# Mutating a nanobody against a Zunongwangia DUF1697 protein

Target, a DUF1697 domain-containing protein from Zunongwangia: MKTYIAILKGINVGGHKKIMMADLRKMLCEISYIGEVNTYIQSGNIVFKASEENTDVLENLIQQKIADHYGFEVSTIVLSKENLSSIIDSNPYAEEEIKRLHCCFFKTDPILENRQKLETFDASPDAFTVGNSCMYICCATERYSKSNINNSVAEKILKIECTTRNWKTCTKLLEMLENL

Starting nanobody, numbered sequentially along its chain: EVQLQASGGGFVQPGGSLRLSCAASGYTFSNGIMGWFRQAPGKEREFVSAIVTFGSGKTYYADSVKGRFTISRDNSKNTVYLQMNSLRAEDTATYYCAPAGLWDGNWKPSAFSYWGQGTQVTVSS

Computed backbone of the complex, before any changes:
């Protein structure tokens, strides 16, 4: 079996889409092809083993299981250990203060026109760089809530679903994958 | 209107030095990363160097220029520089500056950039 992460969009926020992590772990272990489910914090960061290697299939299985169990839809992005490692190694801001760093993961590939619009967006004083399947953010301050570039801006411009995590979470997930 | 103008090229002998400048109008470099790229006739455009325009000022170099080229920035002049030392014949190319992106581990110019005609560097005896 290979190792993967799943990141869930917008659960446990403002009293909406409430999911208890223990219930989530138990429920996901019921999916054929998935085992050894672990979670990190309440925002829906999942580390798991799977015999299915197609990440689109894994995304659909997880999304359908959540919809069947909880009655609401949760957009899910699945990355292999190798994909996450490549994303982490490619962050051009990796030596900046970690509290300023975030990664916005793209669920699907945006069309070129929309990617180009995002690349020209003026986020000053906050900085960002659009990568292959994600956007790296380096906020001007440690207060992400004050950033001119964020998940909503990316989704609006790209016309795709995106999910953002702070950099500490990204590196912790890779560490968990390396330790099983 | 955004314009990025590279200048400071010229003719030098092998082992010589040149300093390139990249000045912007209508664009403020504070929004990420600036890069130098070059293209020799009949060859693909290639990455030379990049600099994070704020904070640490982290720099990046192609292996072919490490130790010989130094990228720098003067925020007060909205200008990026490339100091090129120990020049070789293979450094002959048109040099361009542009905002940079990192695609699948590779540095590329941003698609939104207009980077002008560049500046010619010719290294020959």
């Amino acid at each position: 079996m290979k190792t993967y992460i799943a990141i869930l969009k917008g659960i446990n926020v403002g009293g909406h889409k409430k999911i208890m992590m223990a219930d989530l772990r138990k429920m996901l272990c019921e999916i054929s092809y998935i085992g050894e489910v672990n979670t990190y914090i309440q925002s829906g960061n999942i580390v798991f083993k799977a015999s299915e290697e197609n990440t689109d299939v894994l995304e659909n299985l997880i999304q359908q299981k959540i919809a069947d169990h909880y009655g609401f839809e949760v957009s899910t992005i699945v990355l292999s250990k190798e994909n996450l490692s490549s994303i982490i190694d490619s962050n051009p801001y990796a030596e900046e203060e970690i509290k300023r760093l975030h990664c916005c993961f793209f669920k699907t590939d945006p069309i070129l026109e929309n990617r180009q619009k995002l690349e020209t967006f003026d986020a000053s004083p906050d900085a960002f760089t659009v990568g292959n399947s994600c956007m790296y953010i380096c906020c001007a301050t440690e207060r992400y809530s004050k950033s001119n570039i964020n998940n909503s801006v990316a989704e609006k411009i790209l016309k795709i679903e995106c999910t953002t995590r702070n950099w500490k979470t990204c590196t912790k997930l890779l560490e968990m994958l390396e330790n099983l | 209107e955004v314009q990025l103008q590279a200048s400071g090229g010229g003719f030098v002998q092998p082992g010589g030095s040149l300093r390139l400048s990249c000045a912007a109008s209508g664009y403020t470099f504070s929004n990420g990363i600036m890069g130098w790229f070059r293209q020799a006739p009949g060859k693909e455009r290639e990455f030379v160097s990049a600099i994070v325009t704020f904070g640490s000022g982290k720099t990046y170099y192609a292996d072919s220029v490490k130790g010989r080229f130094t990228i720098s920035r003067d925020n007060s002049k909205n200008t990026v520089y490339l100091q090129m030392n120990s020049l070789r014949a293979e450094d002959t190319a048109t040099y361009y500056c542009a905002p940079a992106g990192l695609w699948d581990g590779n540095w590329k110019p941003s698609a939104f950039s207009y980077w002008g005609q560049g500046t010619q560097v010719t290294v020959s005896s």

All structures and binding outcomes here come from computed models of the complex, not from measurements.

## Step 1: F54K, S56T, G57S

What do these CDR2 mutations do to binding?

Result: They greatly weaken predicted binding and are dropped. Originally, binder Phe54 rests against target Tyr93, Glu96, Ala127 and Cys138, while binder Ser56 hydrogen-bonds to that glutamate. The variant cannot be placed reliably. Lysine may suit this partly nonpolar patch poorly, though its effect is not isolated.

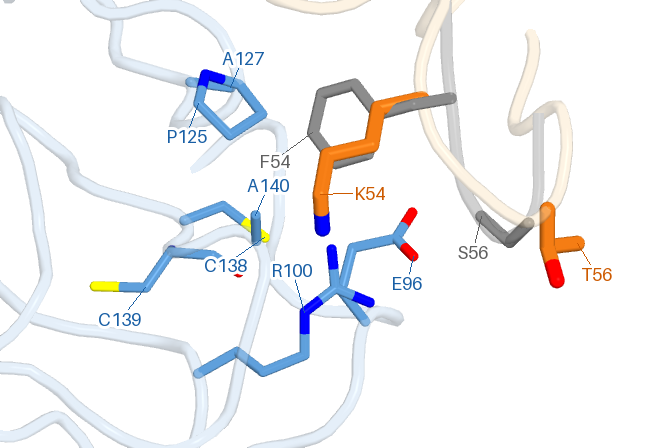
F54K and S56T overlaid on the earlier pose, with old side chains gray, new ones orange, and target residues, including Glu96, Ala127 and Cys138, blue. Each close-up shows one of several predicted models, with close polar atoms joined by dashes; the discussion ignores those that don't recur across predictions.

## Step 2: L102I, F112Y

Is this variant a poorer binder than the best design so far?

Result: Yes, it is predicted to be poorer, so the starting design stays. Binder Leu102 and Phe112 originally touch target Ser90 and Thr120, respectively. Moving a branch and adding a hydroxyl are modest changes, and the variant's uncertain pose leaves the loss unexplained.

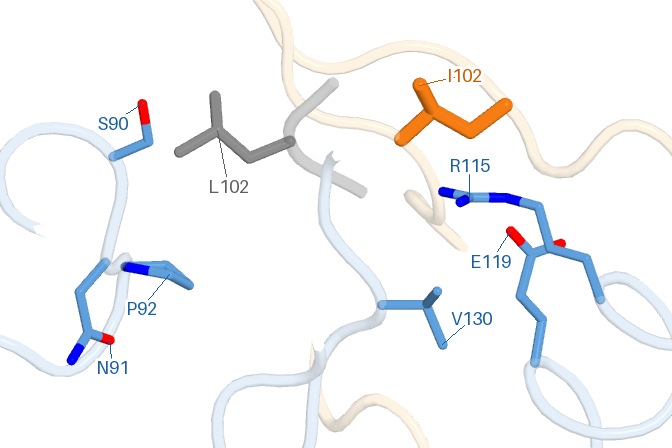
L102I with target Ser90, Pro92 and Arg115.

## Step 3: K58L, F112I

Is their effect on affinity positive, negative or null?

Result: Strongly negative in the prediction, and neither is kept. No dependable pose emerges. Leucine cannot reproduce binder Lys58's salt bridge to target Glu95, a plausible cost, although losing the aromatic ring beside target Thr120 may also matter.

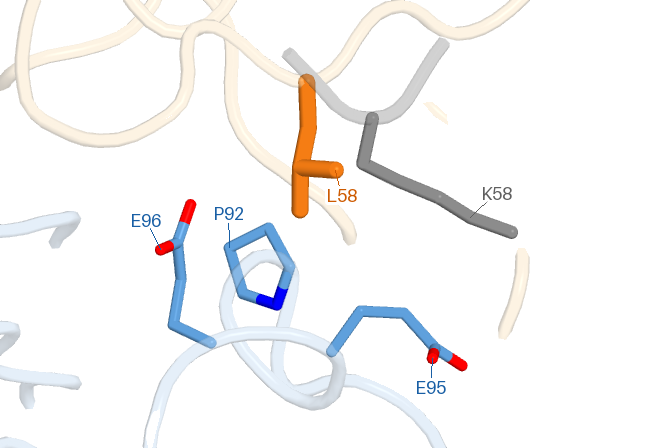
K58L with target Pro92, Glu95 and Glu96.

## Step 4: S56K, G101N

Is this variant predicted to bind more strongly?

Result: Yes, predicted binding improves, and both mutations carry forward. Binder Lys56 retains its backbone hydrogen bond to target Glu96 and adds one to the backbone of target Glu95; its charge probably suits this acidic loop. Where glycine only grazed target Thr129, binder Asn101 rests against it and hydrogen-bonds to target Val130's backbone. Either mutation could drive the gain.

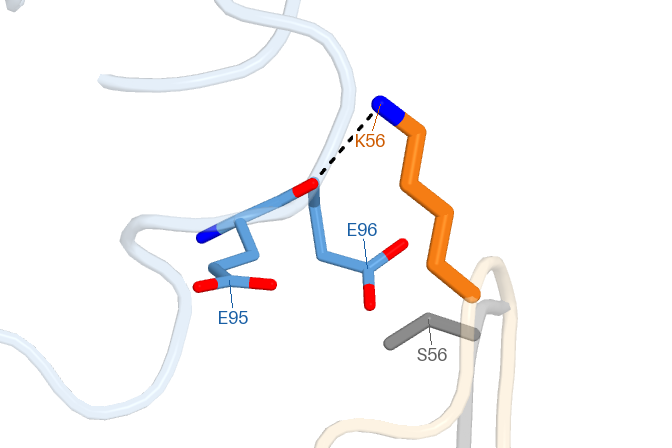
S56K with target Glu95 and Glu96.

## Step 5: S30N, N101G

What does this pair do to binding?

Result: It weakens predicted binding and is discarded. Binder Ser30 makes a backbone-to-backbone hydrogen bond with target Phe128, whereas asparagine merely brushes target Ser124. Binder Gly101 gives up the packing against target Thr129 and the bond to Val130. Both losses plausibly contribute.

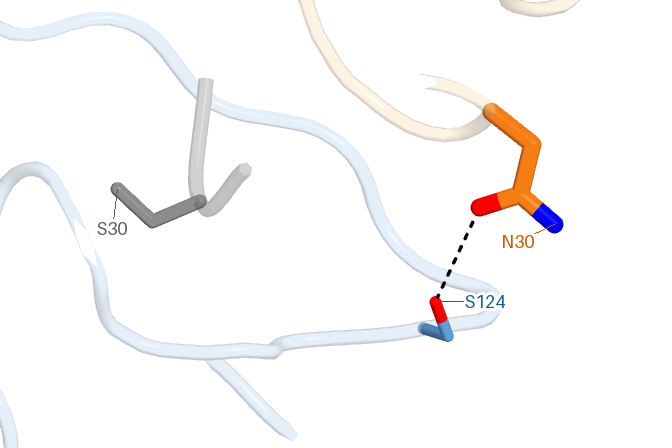
S30N near target Ser124, with the old binder overlaid on the new pose.

## Step 6: N31D, F54W, N101D

Is this variant a poorer binder than the best design so far?

Result: Yes, far poorer in the prediction, so the step 4 design stays. Binder Asn31 and Asn101 hydrogen-bond to target Tyr93 and Val130, respectively, but the variant has no trustworthy pose. Two new negative charges may be unwelcome on this acidic surface, and tryptophan may crowd target Ala127 and Cys138.

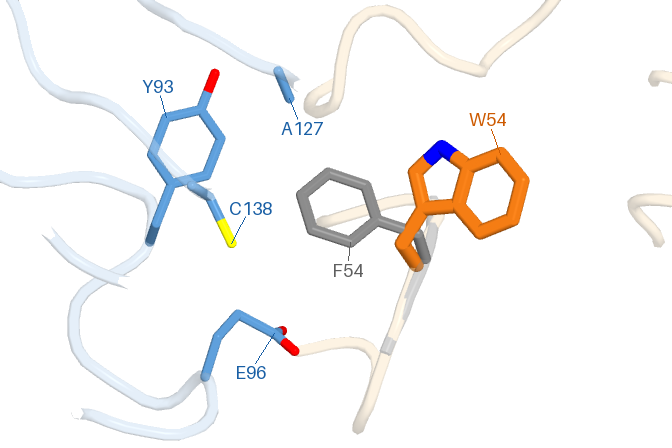
F54W overlaid on the earlier pose, with target Tyr93, Ala127 and Cys138.

## Step 7: V52I, L102N, Y114R

Is their effect on affinity positive, negative or null?

Result: Positive, as modelled, and all three carry forward. The pose shifts, and the larger binder Ile52 reaches target Tyr93. Binder Asn102 trades leucine's contacts with target Ser90 and Pro92 for hydrogen bonds to Arg115, Asn132 and the Val130 backbone. Binder Arg114 bonds to target Gln116's backbone, where tyrosine had no lasting contact. The added polar contacts may help, but no single mutation can be credited.

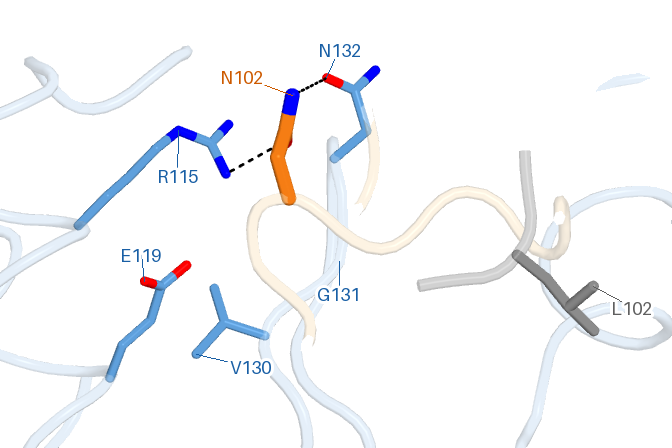
L102N with target Arg115, Val130 and Asn132, the old binder overlaid on the new pose.

## Step 8: G32E, G57L, R114Y

Is this variant predicted to bind more strongly?

Result: No, it is predicted to bind far more weakly and is dropped. Its placement is uncertain. Binder Gly32 pairs backbones with target Phe128, and binder Gly57 skims target Glu96; larger residues might obstruct these approaches. The arginine that bonds to target Gln116 is also gone.

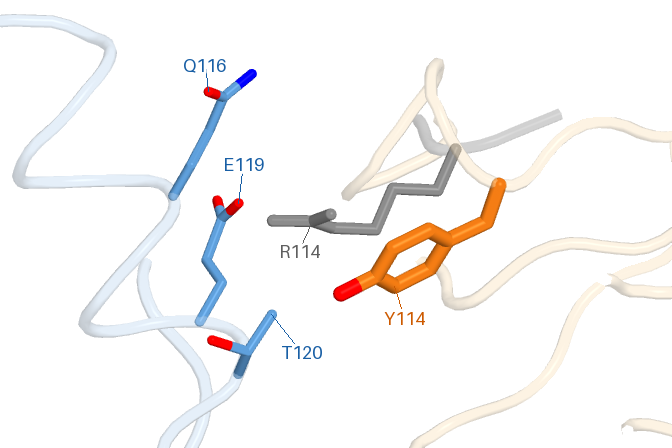
R114Y with target Gln116, Glu119 and Thr120.

## Step 9: N101G, N102L

What do these two reversions do to binding?

Result: They sharply weaken predicted binding, so both asparagines stay. Binder Asn101 now lies against target Glu119, and binder Asn102 bonds to target Arg115 and Asn132. Glycine and leucine offer no side-chain hydrogen bonds, a possible cause, though there is no reliable pose to check.

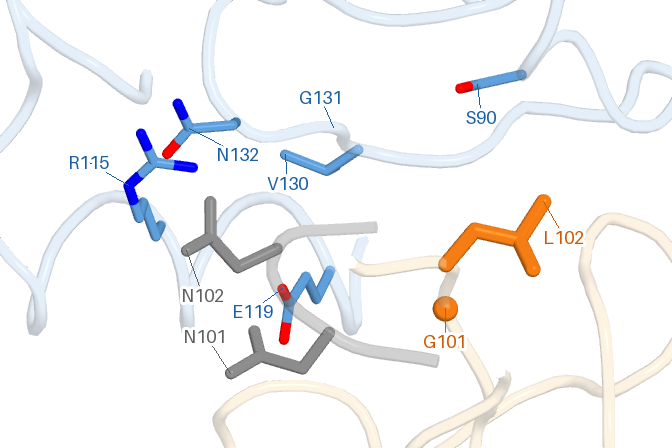
N102L and N101G overlaid on the earlier pose, with target Arg115, Glu119 and Asn132.

## Step 10: I33W, K56F, G57S

Is this variant a poorer binder than the best design so far?

Result: Yes, it is computed to be much poorer and is set aside. The model cannot settle its position. Tryptophan may be too bulky where binder Ile33 meets target Pro92 and Thr129, and phenylalanine removes the positive charge beside target Glu95 and Glu96.

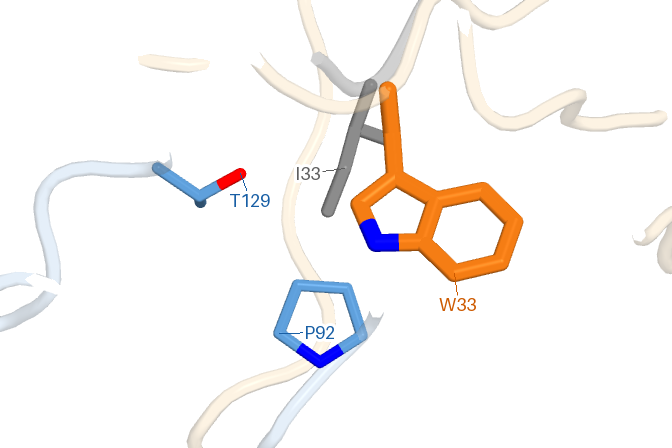
I33W overlaid on the earlier pose, with target Pro92 and Thr129.

## Step 11: S30R, F54M, N102V

Is their effect on affinity positive, negative or null?

Result: Strongly negative, as predicted, so the step 7 design stays. In a shifted pose, binder Arg30 loses serine's hydrogen bonds to target Ala123, Ser124 and Phe128. Binder Met54 still touches target Ala127 and Cys138 but not Ala140. Binder Val102 leans on target Glu119 without asparagine's hydrogen bonds. These polar losses probably contribute.

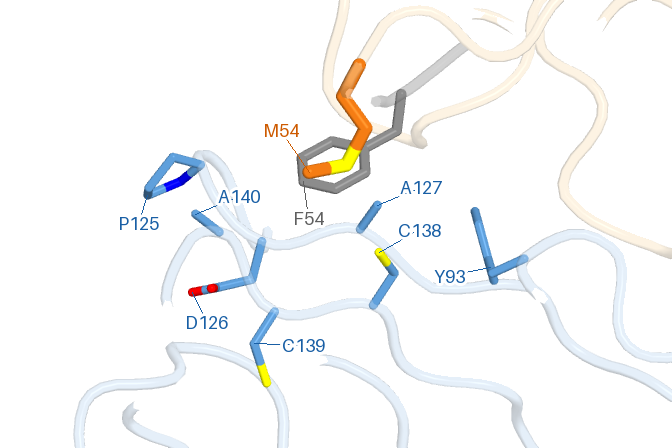
F54M with target Ala127, Cys138 and Ala140.

## Step 12: G32K, A100I, N102Y

Is this variant predicted to bind more strongly?

Result: Yes, modelled binding is stronger, and all three carry forward. Binder Tyr102 replaces asparagine's hydrogen bonds with packing against target Arg115, Val130 and Gly131, a surface that may suit a broad ring. Binder Lys32 loses the backbone bond to target Phe128, and binder Ile100 hardly reaches target Thr129.

The pose also shifts, bringing binder Asn31 to target Ser124 and Asp126, and binder Ile33 to target Tyr93. The gain may owe as much to this rearrangement as to any one side chain.

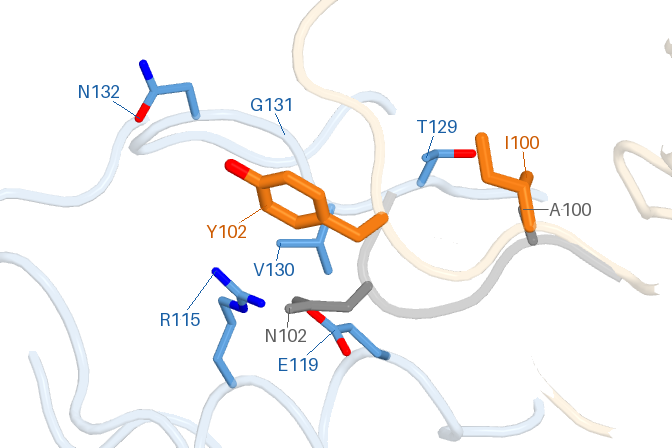
N102Y and A100I with target Arg115, Thr129 and Val130, the old binder overlaid on the new pose.

## Step 13: I52W, G105S

What does this pair do to binding?

Result: It greatly weakens computed binding and is not kept. Binder Ile52 now only skims target Pro92, Tyr93 and Glu96, and binder Gly105 grazes target Ser90. These faint contacts and the variant's unresolved pose explain little, though tryptophan may lack room.

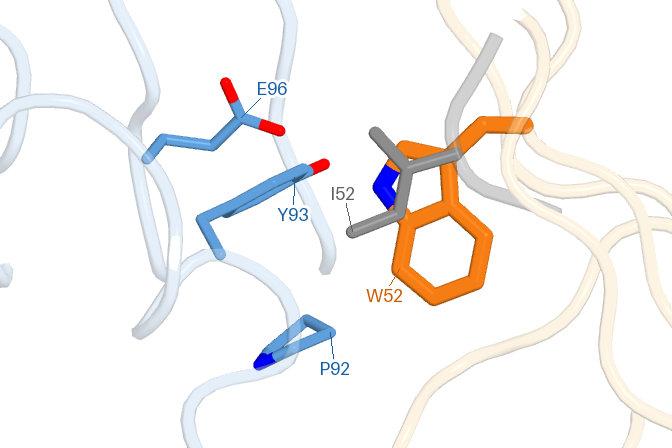
I52W with target Pro92, Tyr93 and Glu96.

## Step 14: K58R, I100V, N101G

Is this variant a poorer binder than the best design so far?

Result: Yes, it is expected to be far poorer and is dropped. Binder Arg58 preserves the salt bridge to target Glu95, and binder Val100 remains peripheral. Binder Gly101 loses contact with target Glu119, and binder Trp103 leaves target Pro92. Removing asparagine is a plausible cause, but with contacts gained elsewhere, the size of the drop is unexplained.

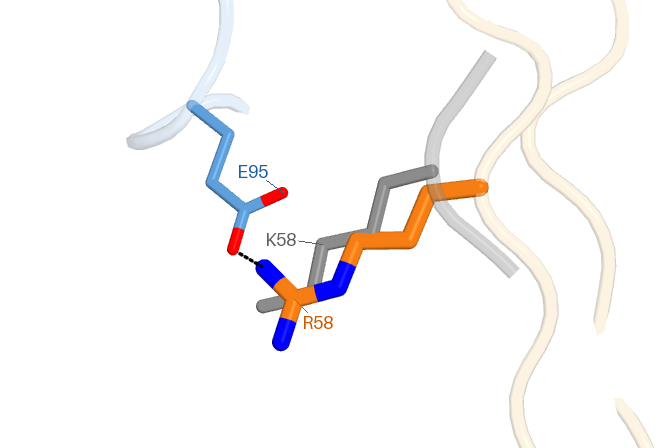
K58R with target Glu95.

## Step 15: N31H, F54Y

Is their effect on affinity positive, negative or null?

Result: Strongly negative in the model, and neither is retained. No convincing pose is found. Histidine might disrupt binder Asn31's hydrogen bond to target Asp126's backbone, while tyrosine's hydroxyl might fit poorly against target Tyr93, Ala127 and Cys138.

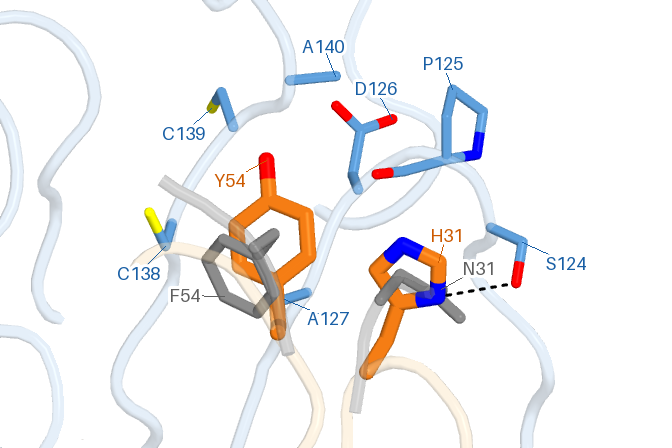
F54Y and N31H with target Ser124, Asp126, Ala127 and Cys138.

## Step 16: F54Y, Y102L

Is this variant predicted to bind more strongly?

Result: No, predicted binding is far weaker, so the step 12 design stays. The pose is again uncertain. Tyrosine puts the same hydroxyl near target Ala127 and Cys138, and leucine removes the ring covering target Arg115, Val130 and Gly131. Either could be responsible.

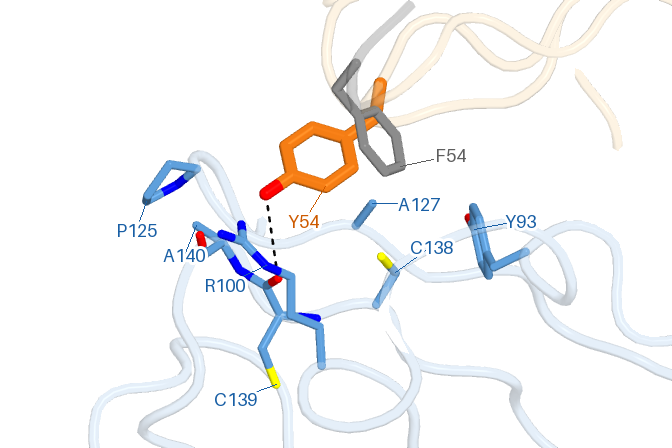
F54Y with target Tyr93, Ala127 and Cys138.

## Step 17: I52V, N101S, Y102W

What do these mutations do to binding?

Result: They severely weaken predicted binding and are discarded. Serine may be too short to keep binder Asn101's contact with target Glu119, and tryptophan too large for tyrosine's place by target Arg115. Valine trims a side chain already making little contact. Without a credible pose, these remain guesses.

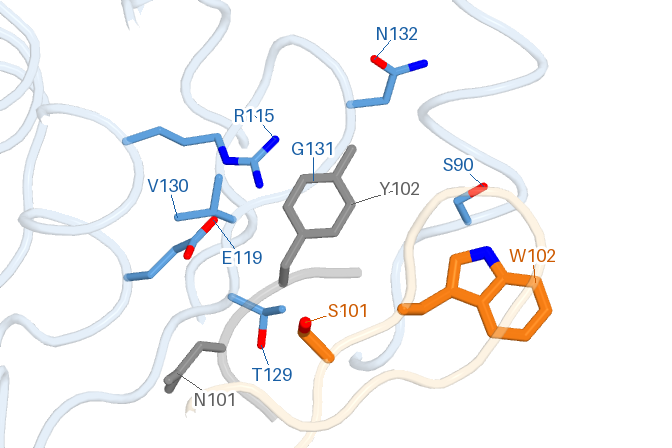
Y102W and N101S overlaid on the earlier pose, with target Arg115, Glu119 and Val130.

## Step 18: N31D, I33Y, I100R

Is this variant a poorer binder than the best design so far?

Result: Yes, much poorer by prediction, and it is dropped. It cannot be positioned with confidence. Aspartate puts negative charge where binder Asn31 meets target Asp126, and tyrosine may crowd binder Ile33's site against target Pro92 and Tyr93. Arginine adds bulk and charge near target Thr129.

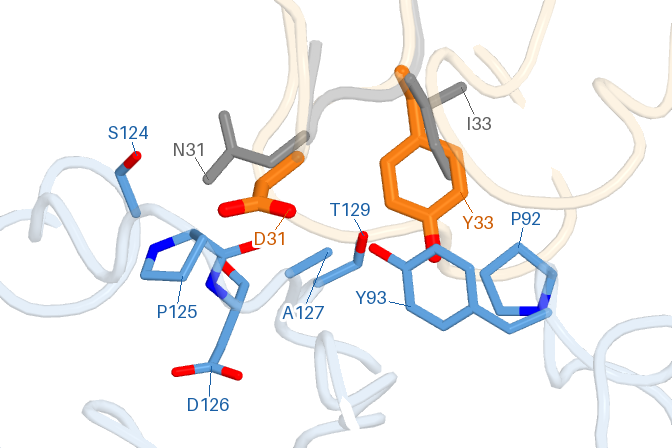
I33Y and N31D overlaid on the earlier pose, with target Pro92, Tyr93 and Asp126.

## Which design comes out best?

The step 12 design does, with predicted binding far better than at the start and a confidently modelled interface. It carries G32K, V52I, S56K, A100I, G101N, L102Y and Y114R.

Final sequence: EVQLQASGGGFVQPGGSLRLSCAASGYTFSNKIMGWFRQAPGKEREFVSAIITFGKGKTYYADSVKGRFTISRDNSKNTVYLQMNSLRAEDTATYYCAPINYWDGNWKPSAFSRWGQGTQVTVSS

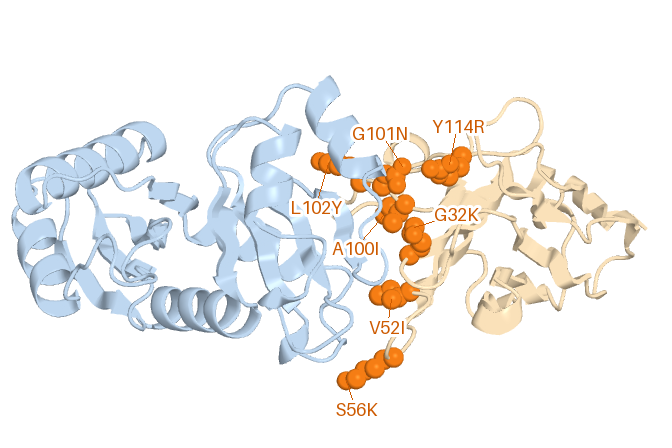
The final complex, with the target pale blue, the binder pale orange and side chains that differ from the start as orange spheres.

## What does this target want from a binder?

Every step combines mutations, so preferences at single positions are inferences.

In CDR1 and CDR2, the predictions favor nonpolar packing beside polar contacts. Binder Ile33 meets target Pro92 and Tyr93, binder Phe54 covers target Tyr93, Ala127 and Cys138, and the neutral amide of binder Asn31 bonds to target Asp126's backbone. Positive side chains, binder Lys56 and Lys58, suit the target's Glu95–Glu96 loop.

In CDR3, they favor binder Asn101 against target Glu119 and binder Tyr102 across target Arg115, Val130 and Gly131, with a hydrogen-bonding asparagine at 102 serving in another pose. Binder Trp103, never mutated, lies against target Pro92 and Thr129 and bonds to the backbones of Ser90 and Val130.

The predictions disfavor variants that replace binder Phe54, put large aromatics at 33 or 52, add acids at 31, 32 or 101, remove the positive charge at 56 or 58, or shrink Asn101.